# Mutating a nanobody against an AraC-like DNA-binding protein

A tyrosine near the end of a helix, with two phenylalanines close behind it, marks the site studied here on an AraC-like DNA-binding protein from Pedobacter cryoconitis. The binder is a 118-residue nanobody. All structures and binding outcomes below come from prediction rather than experiment.

Target: MYGGGQEIKCSTMKNSESYNTMLLNRLLIFIEANIRDTSLNATVICDHLGVSRTVLYVRLRNSTCQTLHEFIKSVRLKRSLLLLQEERLNIGQIAYEVGFSSHSYFDRCFVDYFGFRPKDYSLNKPIVKKEAWN

Starting nanobody: QVQLVESGGGLVQPGGSLRLSCVDSRSLFSFSDVNWYRQAPGKERELVAALFEGAAPYYADSVKGRFTISRDNAKNTVYLQMRDLKPEDTAVYYCNLKLSPSRSNDPWGQGTQVTVSS

Backbone model:
């Protein structure tokens, strides 16, 4: 397969068009399909994508400024916001549904990433004062 | 490297309004979560509002009902509309992207000063 001149800096996105976008989309789809799998790792992902570890890590860093571990974690945390909005599962259930191995670790990662607790998001419904606004 | 520029601060009286702007000089803005923080003198920087793609925004309890975060992707701009301003809202306001779950070193801009006279 042809190799190309890939972007090596995460700040330059114009030239990461079709190939890097396609690889990133395939990675995202695979992570989301396996989001609960706590053993998801570089070997499994590289085997699925048909790329080496070096290619995966370079392309991911150039496109997202993240390591693979950080990228998987961010995908899981962002998915948890949608589940929190649905109000169907408690926070402990959500942690496992998005692939964290413990509730306490999920809580810590969530706060580190978002800056508020999962509980605070569940209770943070927009206060829309339409009549007061008008 | 992402570079966000804040503007729209100023001196206002209690009860006044301001609209802060955050402009991304790069093309990555549209798909990133954007947060507004503030830091008063001698206090820690605190999250004020957060805007997410596909999910409801977050507001700190101290500003709910008074502040509204919004986005114009065509202009790579996020807004923080502040109404019913109080002296306690006096701070330097920063917008920032959260690029990594495990990193605390997101670059900060100069911010924009909001001063609410008492």
């Amino acid at each position: 397969m042809y190799g190309g001149g890939q972007e090596i800096k995460c700040s330059t996105m114009k030239n990461s068009e079709s190939y890097n976008t396609m690889l990133l989309n395939r990675l995202l789809i695979f992570i989301e399909a396996n989001i609960r799998d706590t053993s998801l790792n570089a070997t499994v992902i590289c085997d699925h994508l048909g790329v080496s570890r070096t290619v995966l890590y370079v392309r991911l860093r150039n496109s997202t400024c993240q390591t693979l571990h950080e990228f998987i974690k961010s995908v899981r945390l962002k998915r948890s916001l949608l589940l929190l909005q649905e109000e169907r599962l408690n926070i402990g259930q959500i942690a496992y549904e998005v692939g964290f191995s413990s509730h306490s670790y999920f809580d810590r990662c969530f706060v580190d990433y978002f800056g508020f607790r999962p509980k605070d998001y569940s209770l943070n419904k927009p206060i829309v004062k339409k009549e007061a606004w008008n | 490297q992402v570079q966000l520029v804040e503007s729209g601060g100023g001196l206002v009286q209690p009860g006044g309004s301001l609209r802060l702007s955050c402009v991304d000089s790069r093309s990555l803005f549209s798909f990133s979560d954007v947060n507004w923080y503030r830091q008063a003198p001698g206090k820690e920087r605190e999250l004020v509002a957060a805007l997410f793609e596909g999910a409801a925004p977050y507001y700190a309890d101290s500003v709910k009902g008074r502040f509204t975060i919004s986005r114009d992707n065509a202009k790579n701009t996020v807004y923080l509309q502040m109404r019913d301003l109080k002296p306690e809202d006096t701070a330097v306001y920063y917008c920032n992207l959260k690029l990594s779950p495990s990193r605390s070193n997101d670059p900060w801009g100069q911010g924009t000063q909001v001063t609410v006279s008492s």

Numbering is sequential along each chain and follows no antibody scheme. In the starting model, the nanobody's CDR2 covers target L81, F114, F116 and Y121, while CDR3 reaches Q66, E70, D112 and Y113. Each round mutates the best design so far, called the reference, and is compared with it.

## Round 1: Y59W+L99V

Y59W+L99V ranks level with the reference, which stays. The binder settles differently, losing backbone hydrogen bonds from position 59 (CDR2) to target N124 and from 99 (CDR3) to Q66. V99 only grazes target T64, and binder K98 loses its bond to D112. The contacts do not explain why these losses cost nothing.

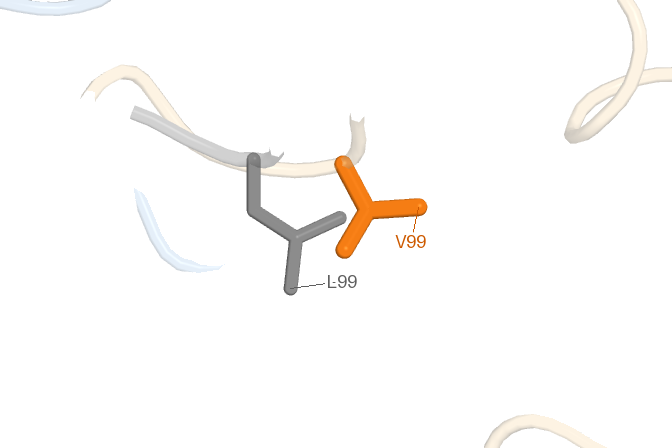
L99V, with no target residue near enough to draw; close-ups show old side chains in gray, new ones in orange and target residues in blue. These views use one predicted model apiece and draw its polar contacts as dashes; the discussion ignores those that don't recur across predictions.

## Round 2: F52D+Y59W

F52D+Y59W underperforms heavily in silico and is dropped. The variant cannot be placed reliably on the target. In the reference, F52 of CDR2 lies against target L81, F114 and F116, a hydrophobic patch that probably suits a carboxylate poorly, although the mutation is not tested alone.

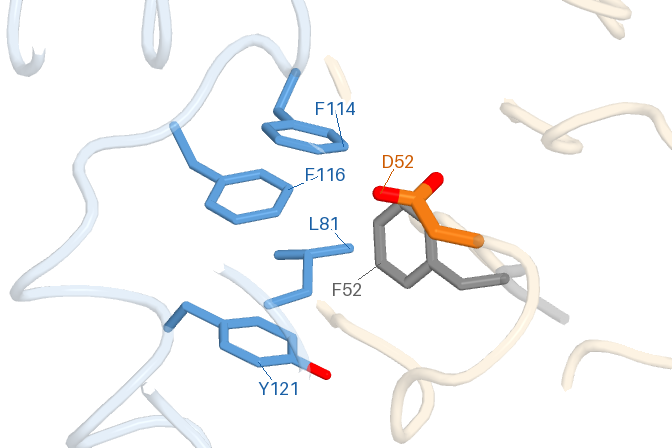
F52D laid onto the earlier pose, with target L81, F114, F116 and Y121.

## Round 3: F52Y+Y59N

F52Y+Y59N ranks far worse, again without a dependable binding mode, and the reference stands. Tyrosine keeps the ring but may bring a hydroxyl into that same nonpolar patch. Its effect cannot be separated from that of shrinking Y59, whose backbone bonds to target N124.

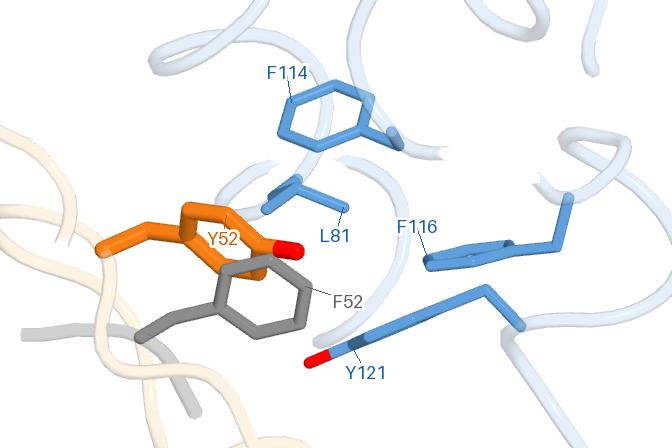
F52Y near target L81, F114, F116 and Y121.

## Round 4: D33V+S104G

D33V+S104G outperforms in silico and becomes the reference. In CDR1, D33 only brushes target K78, Y113 and F114, whereas V33 rests against both rings, plausibly a better match for a nonpolar side chain. Position 104 in CDR3 has no lasting contact before or after. Binder L28 also gains target C65, and F31 a backbone bond to Q66. Credit belongs to the pair.

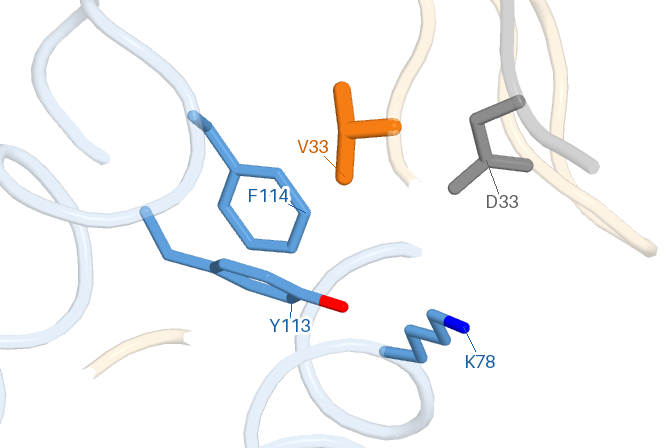
D33V beside target K78, Y113 and F114.

## Round 5: F31Y+Y58N+L99T

With F31Y+Y58N+L99T, the design ranks far worse and is discarded. No trustworthy complex emerges. In the reference, binder F31 lies against target L24, S63 and T64, Y58 against F116, Y121 and N124, and L99 against C65. Each replacement is more polar, which may weaken this packing.

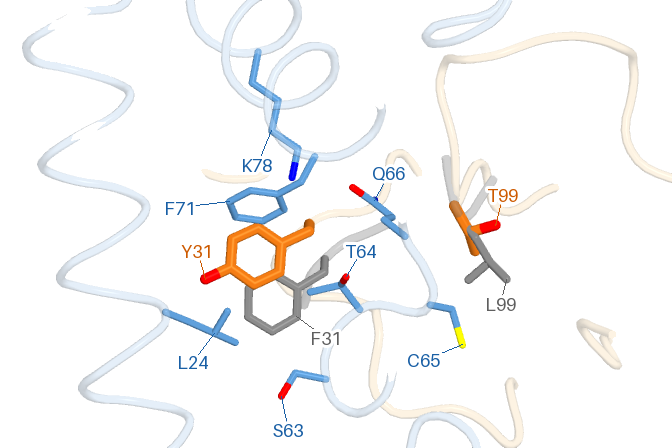
F31Y and L99T among target L24, S63, T64, C65, Q66, F71 and K78.

## Round 6: F31T+P101H+R103Q

F31T+P101H+R103Q underperforms in silico, so the reference is kept. In a displaced pose, T31 merely skims target K78. P101 of CDR3 fits against target E70, K73, S74 and Y113, but histidine retains only E70. Neutral Q103 loses the arginine's salt bridge to E70 and its bond to the C65 backbone. Any of these losses could contribute.

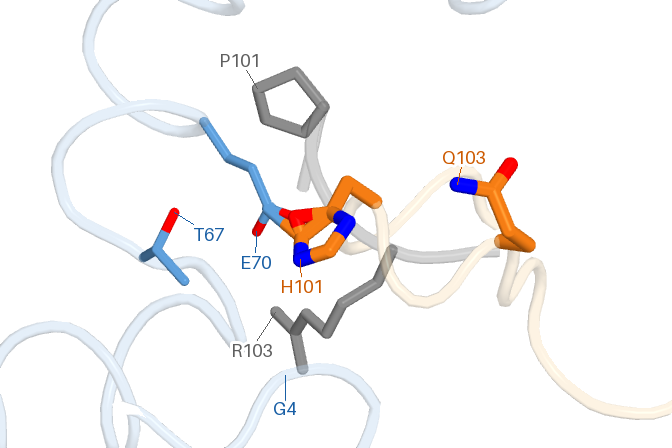
P101H and R103Q, with the old binder laid onto the new pose, near target G4, T67 and E70.

## Round 7: S30R+A56P

S30R+A56P ranks better and is carried forward. S30 in CDR1 makes no persistent contact, while the longer arginine hydrogen bonds to target N25. In CDR2, P56 keeps the backbone bond to target Y121 and adds packing against Q85 and P126. Either mutation, or both, may supply the gain.

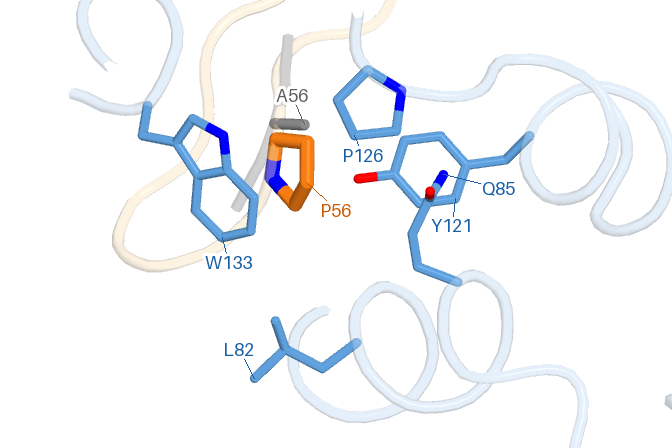
A56P with target L82, Q85, Y121, P126 and W133.

## Round 8: S32Q+Y59W+S100Y

S32Q+Y59W+S100Y ranks worse and is set aside. Q32 now bonds to the backbone of target T64, and W59 keeps the bond to N124. Y100 trades the serine's hydrogen bond to target E70 for packing against K73, S74, L77 and Y113. However, the binder moves and its L28 leaves T64 and C65, suggesting that the added bulk costs fit elsewhere.

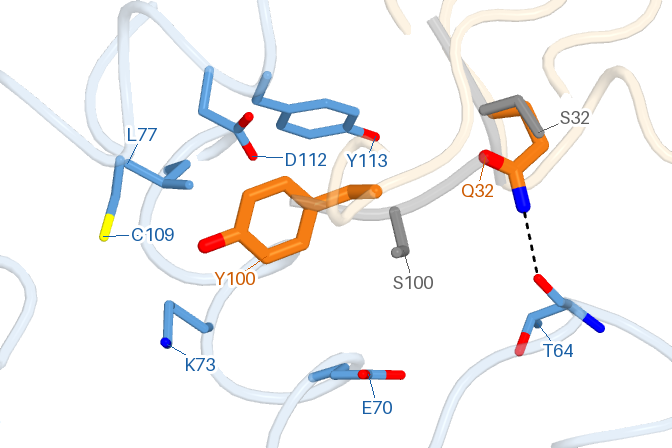
S100Y and S32Q amid target T64, E70, K73, L77, C109, D112 and Y113.

## Round 9: A55D+P57V+S100G

The variant A55D+P57V+S100G outperforms in silico and takes over as the reference. In CDR2, D55 gives up the alanine's contacts with target L81 and L82, while V57 reaches F116, which proline did not. G100 loses the bond to target E70.

The binder also repositions. Its F29 replaces L28 against target T64 and C65, R30 releases N25, and F31 now lies among F71, S74, V75 and K78. This new seating may explain the gain, but no single mutation can be credited.

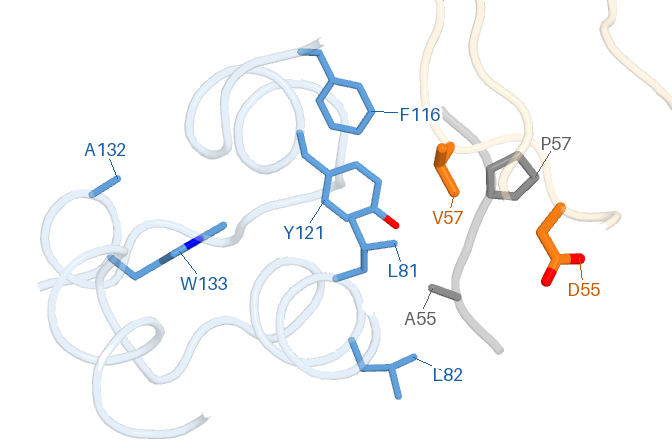
P57V and A55D with target L81, L82, F116, Y121, A132 and W133.

## Round 10: F52G+G100S

F52G+G100S underperforms by a wide margin in silico and is not kept. Serine restores the hydrogen bond to target E70, but glycine removes the ring that lay against K78, Y113 and F114. The binder slides, and its F29 leaves target S63 through C65. The recovered bond apparently cannot offset the lost packing.

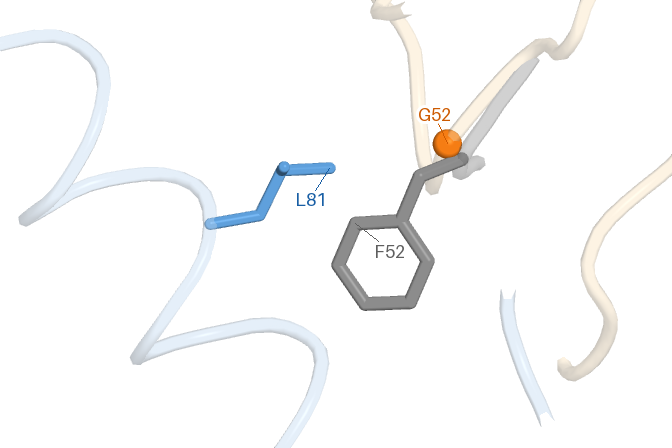
F52G, with the old binder laid onto the new pose, near target L81.

## Round 11: V57P+R103S

V57P+R103S ranks far worse, leaving the reference in place. The binding mode becomes uncertain. The mutations remove the valine that touches target F116 and the arginine that pairs with E70 and bonds to the C65 backbone. Serine has neither the charge nor the reach to imitate arginine, a likely part of the cost.

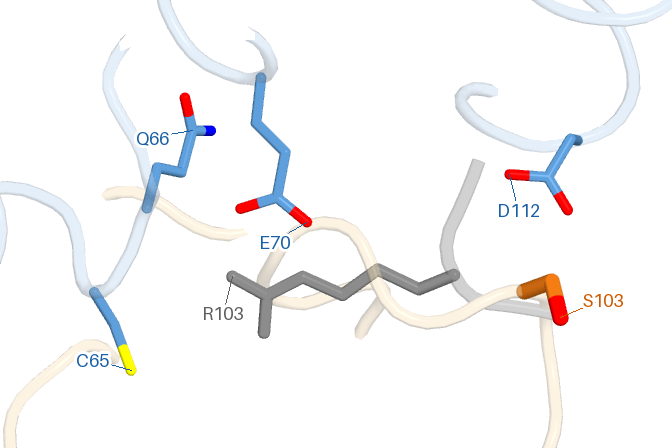
R103S laid onto the earlier pose, with target C65, Q66, E70 and D112.

## Round 12: F31R+E53H

For F31R+E53H the ranking is much worse, and the pair is dropped. R31 abandons the phenylalanine's largely nonpolar seat at target F71, S74, V75 and K78, and only skims Y113. In CDR2, H53 loses the glutamate's salt bridge to K78. Binder F29 also detaches as the pose changes.

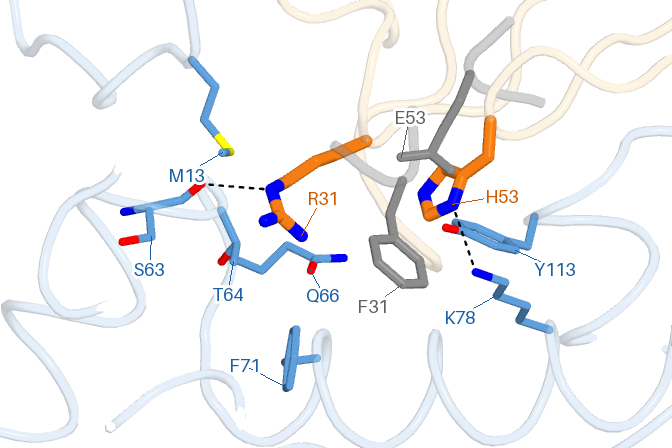
F31R and E53H with target M13, S63, T64, Q66, F71, K78 and Y113.

## Round 13: F31N+P101L

F31N+P101L underperforms sharply in silico and is discarded. N31 makes just a backbone bond to target K78, without the ring's packing. L101 keeps target K73 and Y113 and gains L77, but loses E70 and S74. Binder F29 again comes away, suggesting that its placement depends on how the loops sit together.

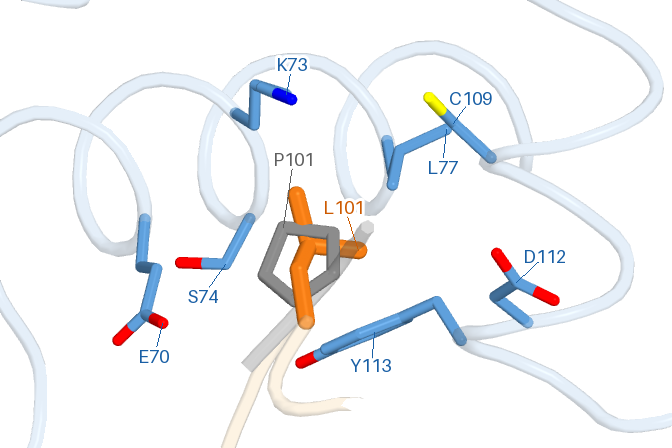
P101L against target E70, K73, S74, L77, C109, D112 and Y113.

## Round 14: R30Q+F31I

R30Q+F31I ranks far worse than the reference, which remains. Q30 loses the backbone-to-backbone bond with target S63, and I31 holds no stable contact. The binder reorients, pulling F29 from target T64 and C65. Hydrophobicity alone may therefore be insufficient at position 31, where the ring's shape could also matter.

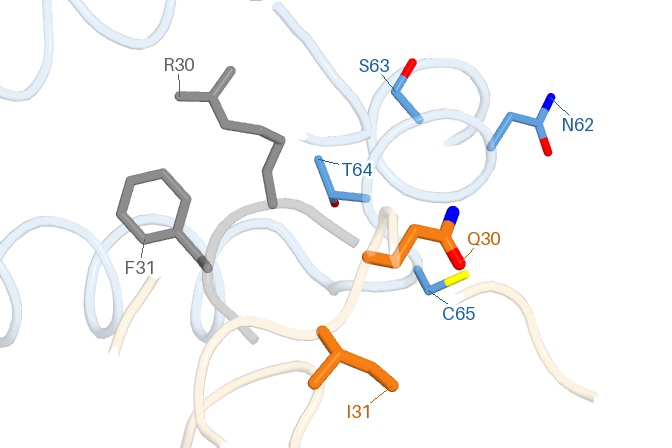
F31I and R30Q, with the old binder laid onto the new pose, near target N62, S63, T64 and C65.

## Round 15: F29H+L99W

F29H+L99W underperforms severely in silico and is not retained. W99 preserves the leucine's contacts with target C65 and Q66, but the more polar H29 leaves the stretch from N62 to C65. In the altered pose, binder R30 loses target S63 and F31 loses F71 and S74, consistent with CDR1 seating as a unit.

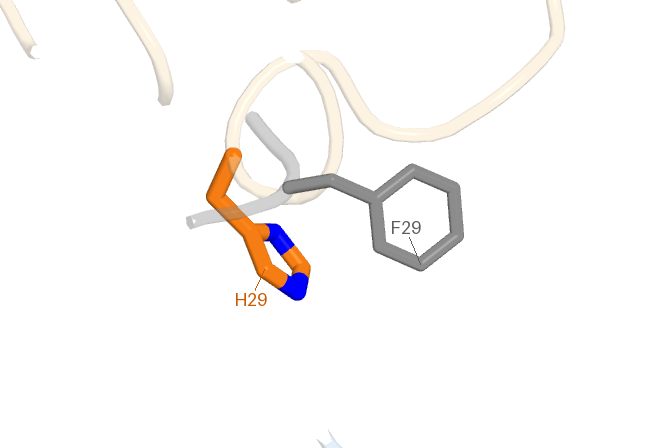
F29H, with the old binder laid onto the new pose and no target residue near enough to draw.

## Round 16: R30Y+Y58H

R30Y+Y58H ranks about the same, so the reference is unchanged. Y30 keeps the backbone bond to target S63 and adds side-chain contact there, while H58 meets F116 as tyrosine did. The preserved contacts probably explain the tolerance.

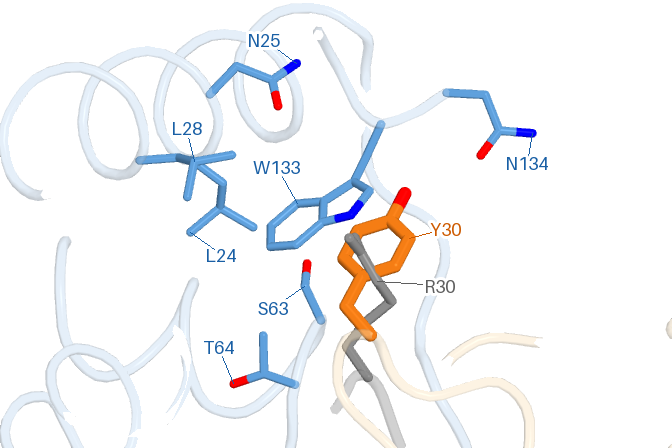
R30Y with target L24, N25, L28, S63, T64, W133 and N134.

## The final design

The best design is that of round 9, combining S30R+D33V+A55D+A56P+P57V+S100G+S104G. It ranks far better than the start, and its interface is predicted with confidence.

Final nanobody: QVQLVESGGGLVQPGGSLRLSCVDSRSLFRFSVVNWYRQAPGKERELVAALFEGDPVYYADSVKGRFTISRDNAKNTVYLQMRDLKPEDTAVYYCNLKLGPSRGNDPWGQGTQVTVSS

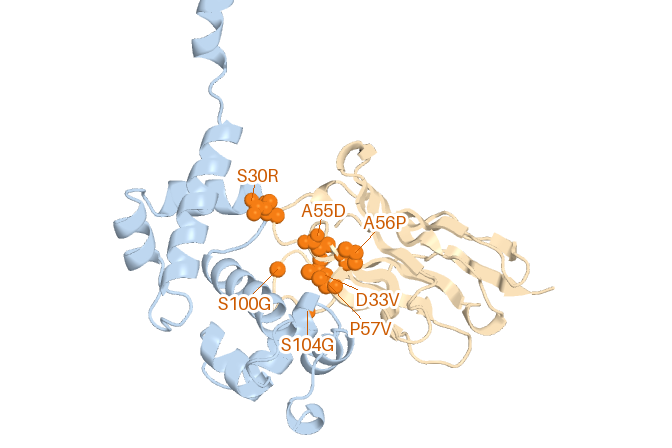
The final complex, with the target in pale blue, the binder in pale orange and mutated side chains as orange spheres.

## What the target wants

The predictions favor nonpolar cover for target Y113, F114 and F116, supplied by binder V33, L47, F52, V57 and Y58. They also favor phenylalanine at binder 29, against target N62 through C65, and at 31, against F71, S74, V75 and K78. Compact P101 fits beside target K73 and Y113. Around this packing, opposite charges pair binder E53 with target K78, K98 with D112, and R103 with E70. Binder positions 30 and 58 allow some variation, provided the S63 backbone bond and the F116 contact survive.

The changes to avoid are replacing binder F29, F31, F52 or P101, and removing the charge at 53 or 103. Every variant that does so ranks worse, although always with other mutations present. Extra local contacts, as with tyrosine at 100, are not favored when they come with CDR1 slipping from its seat.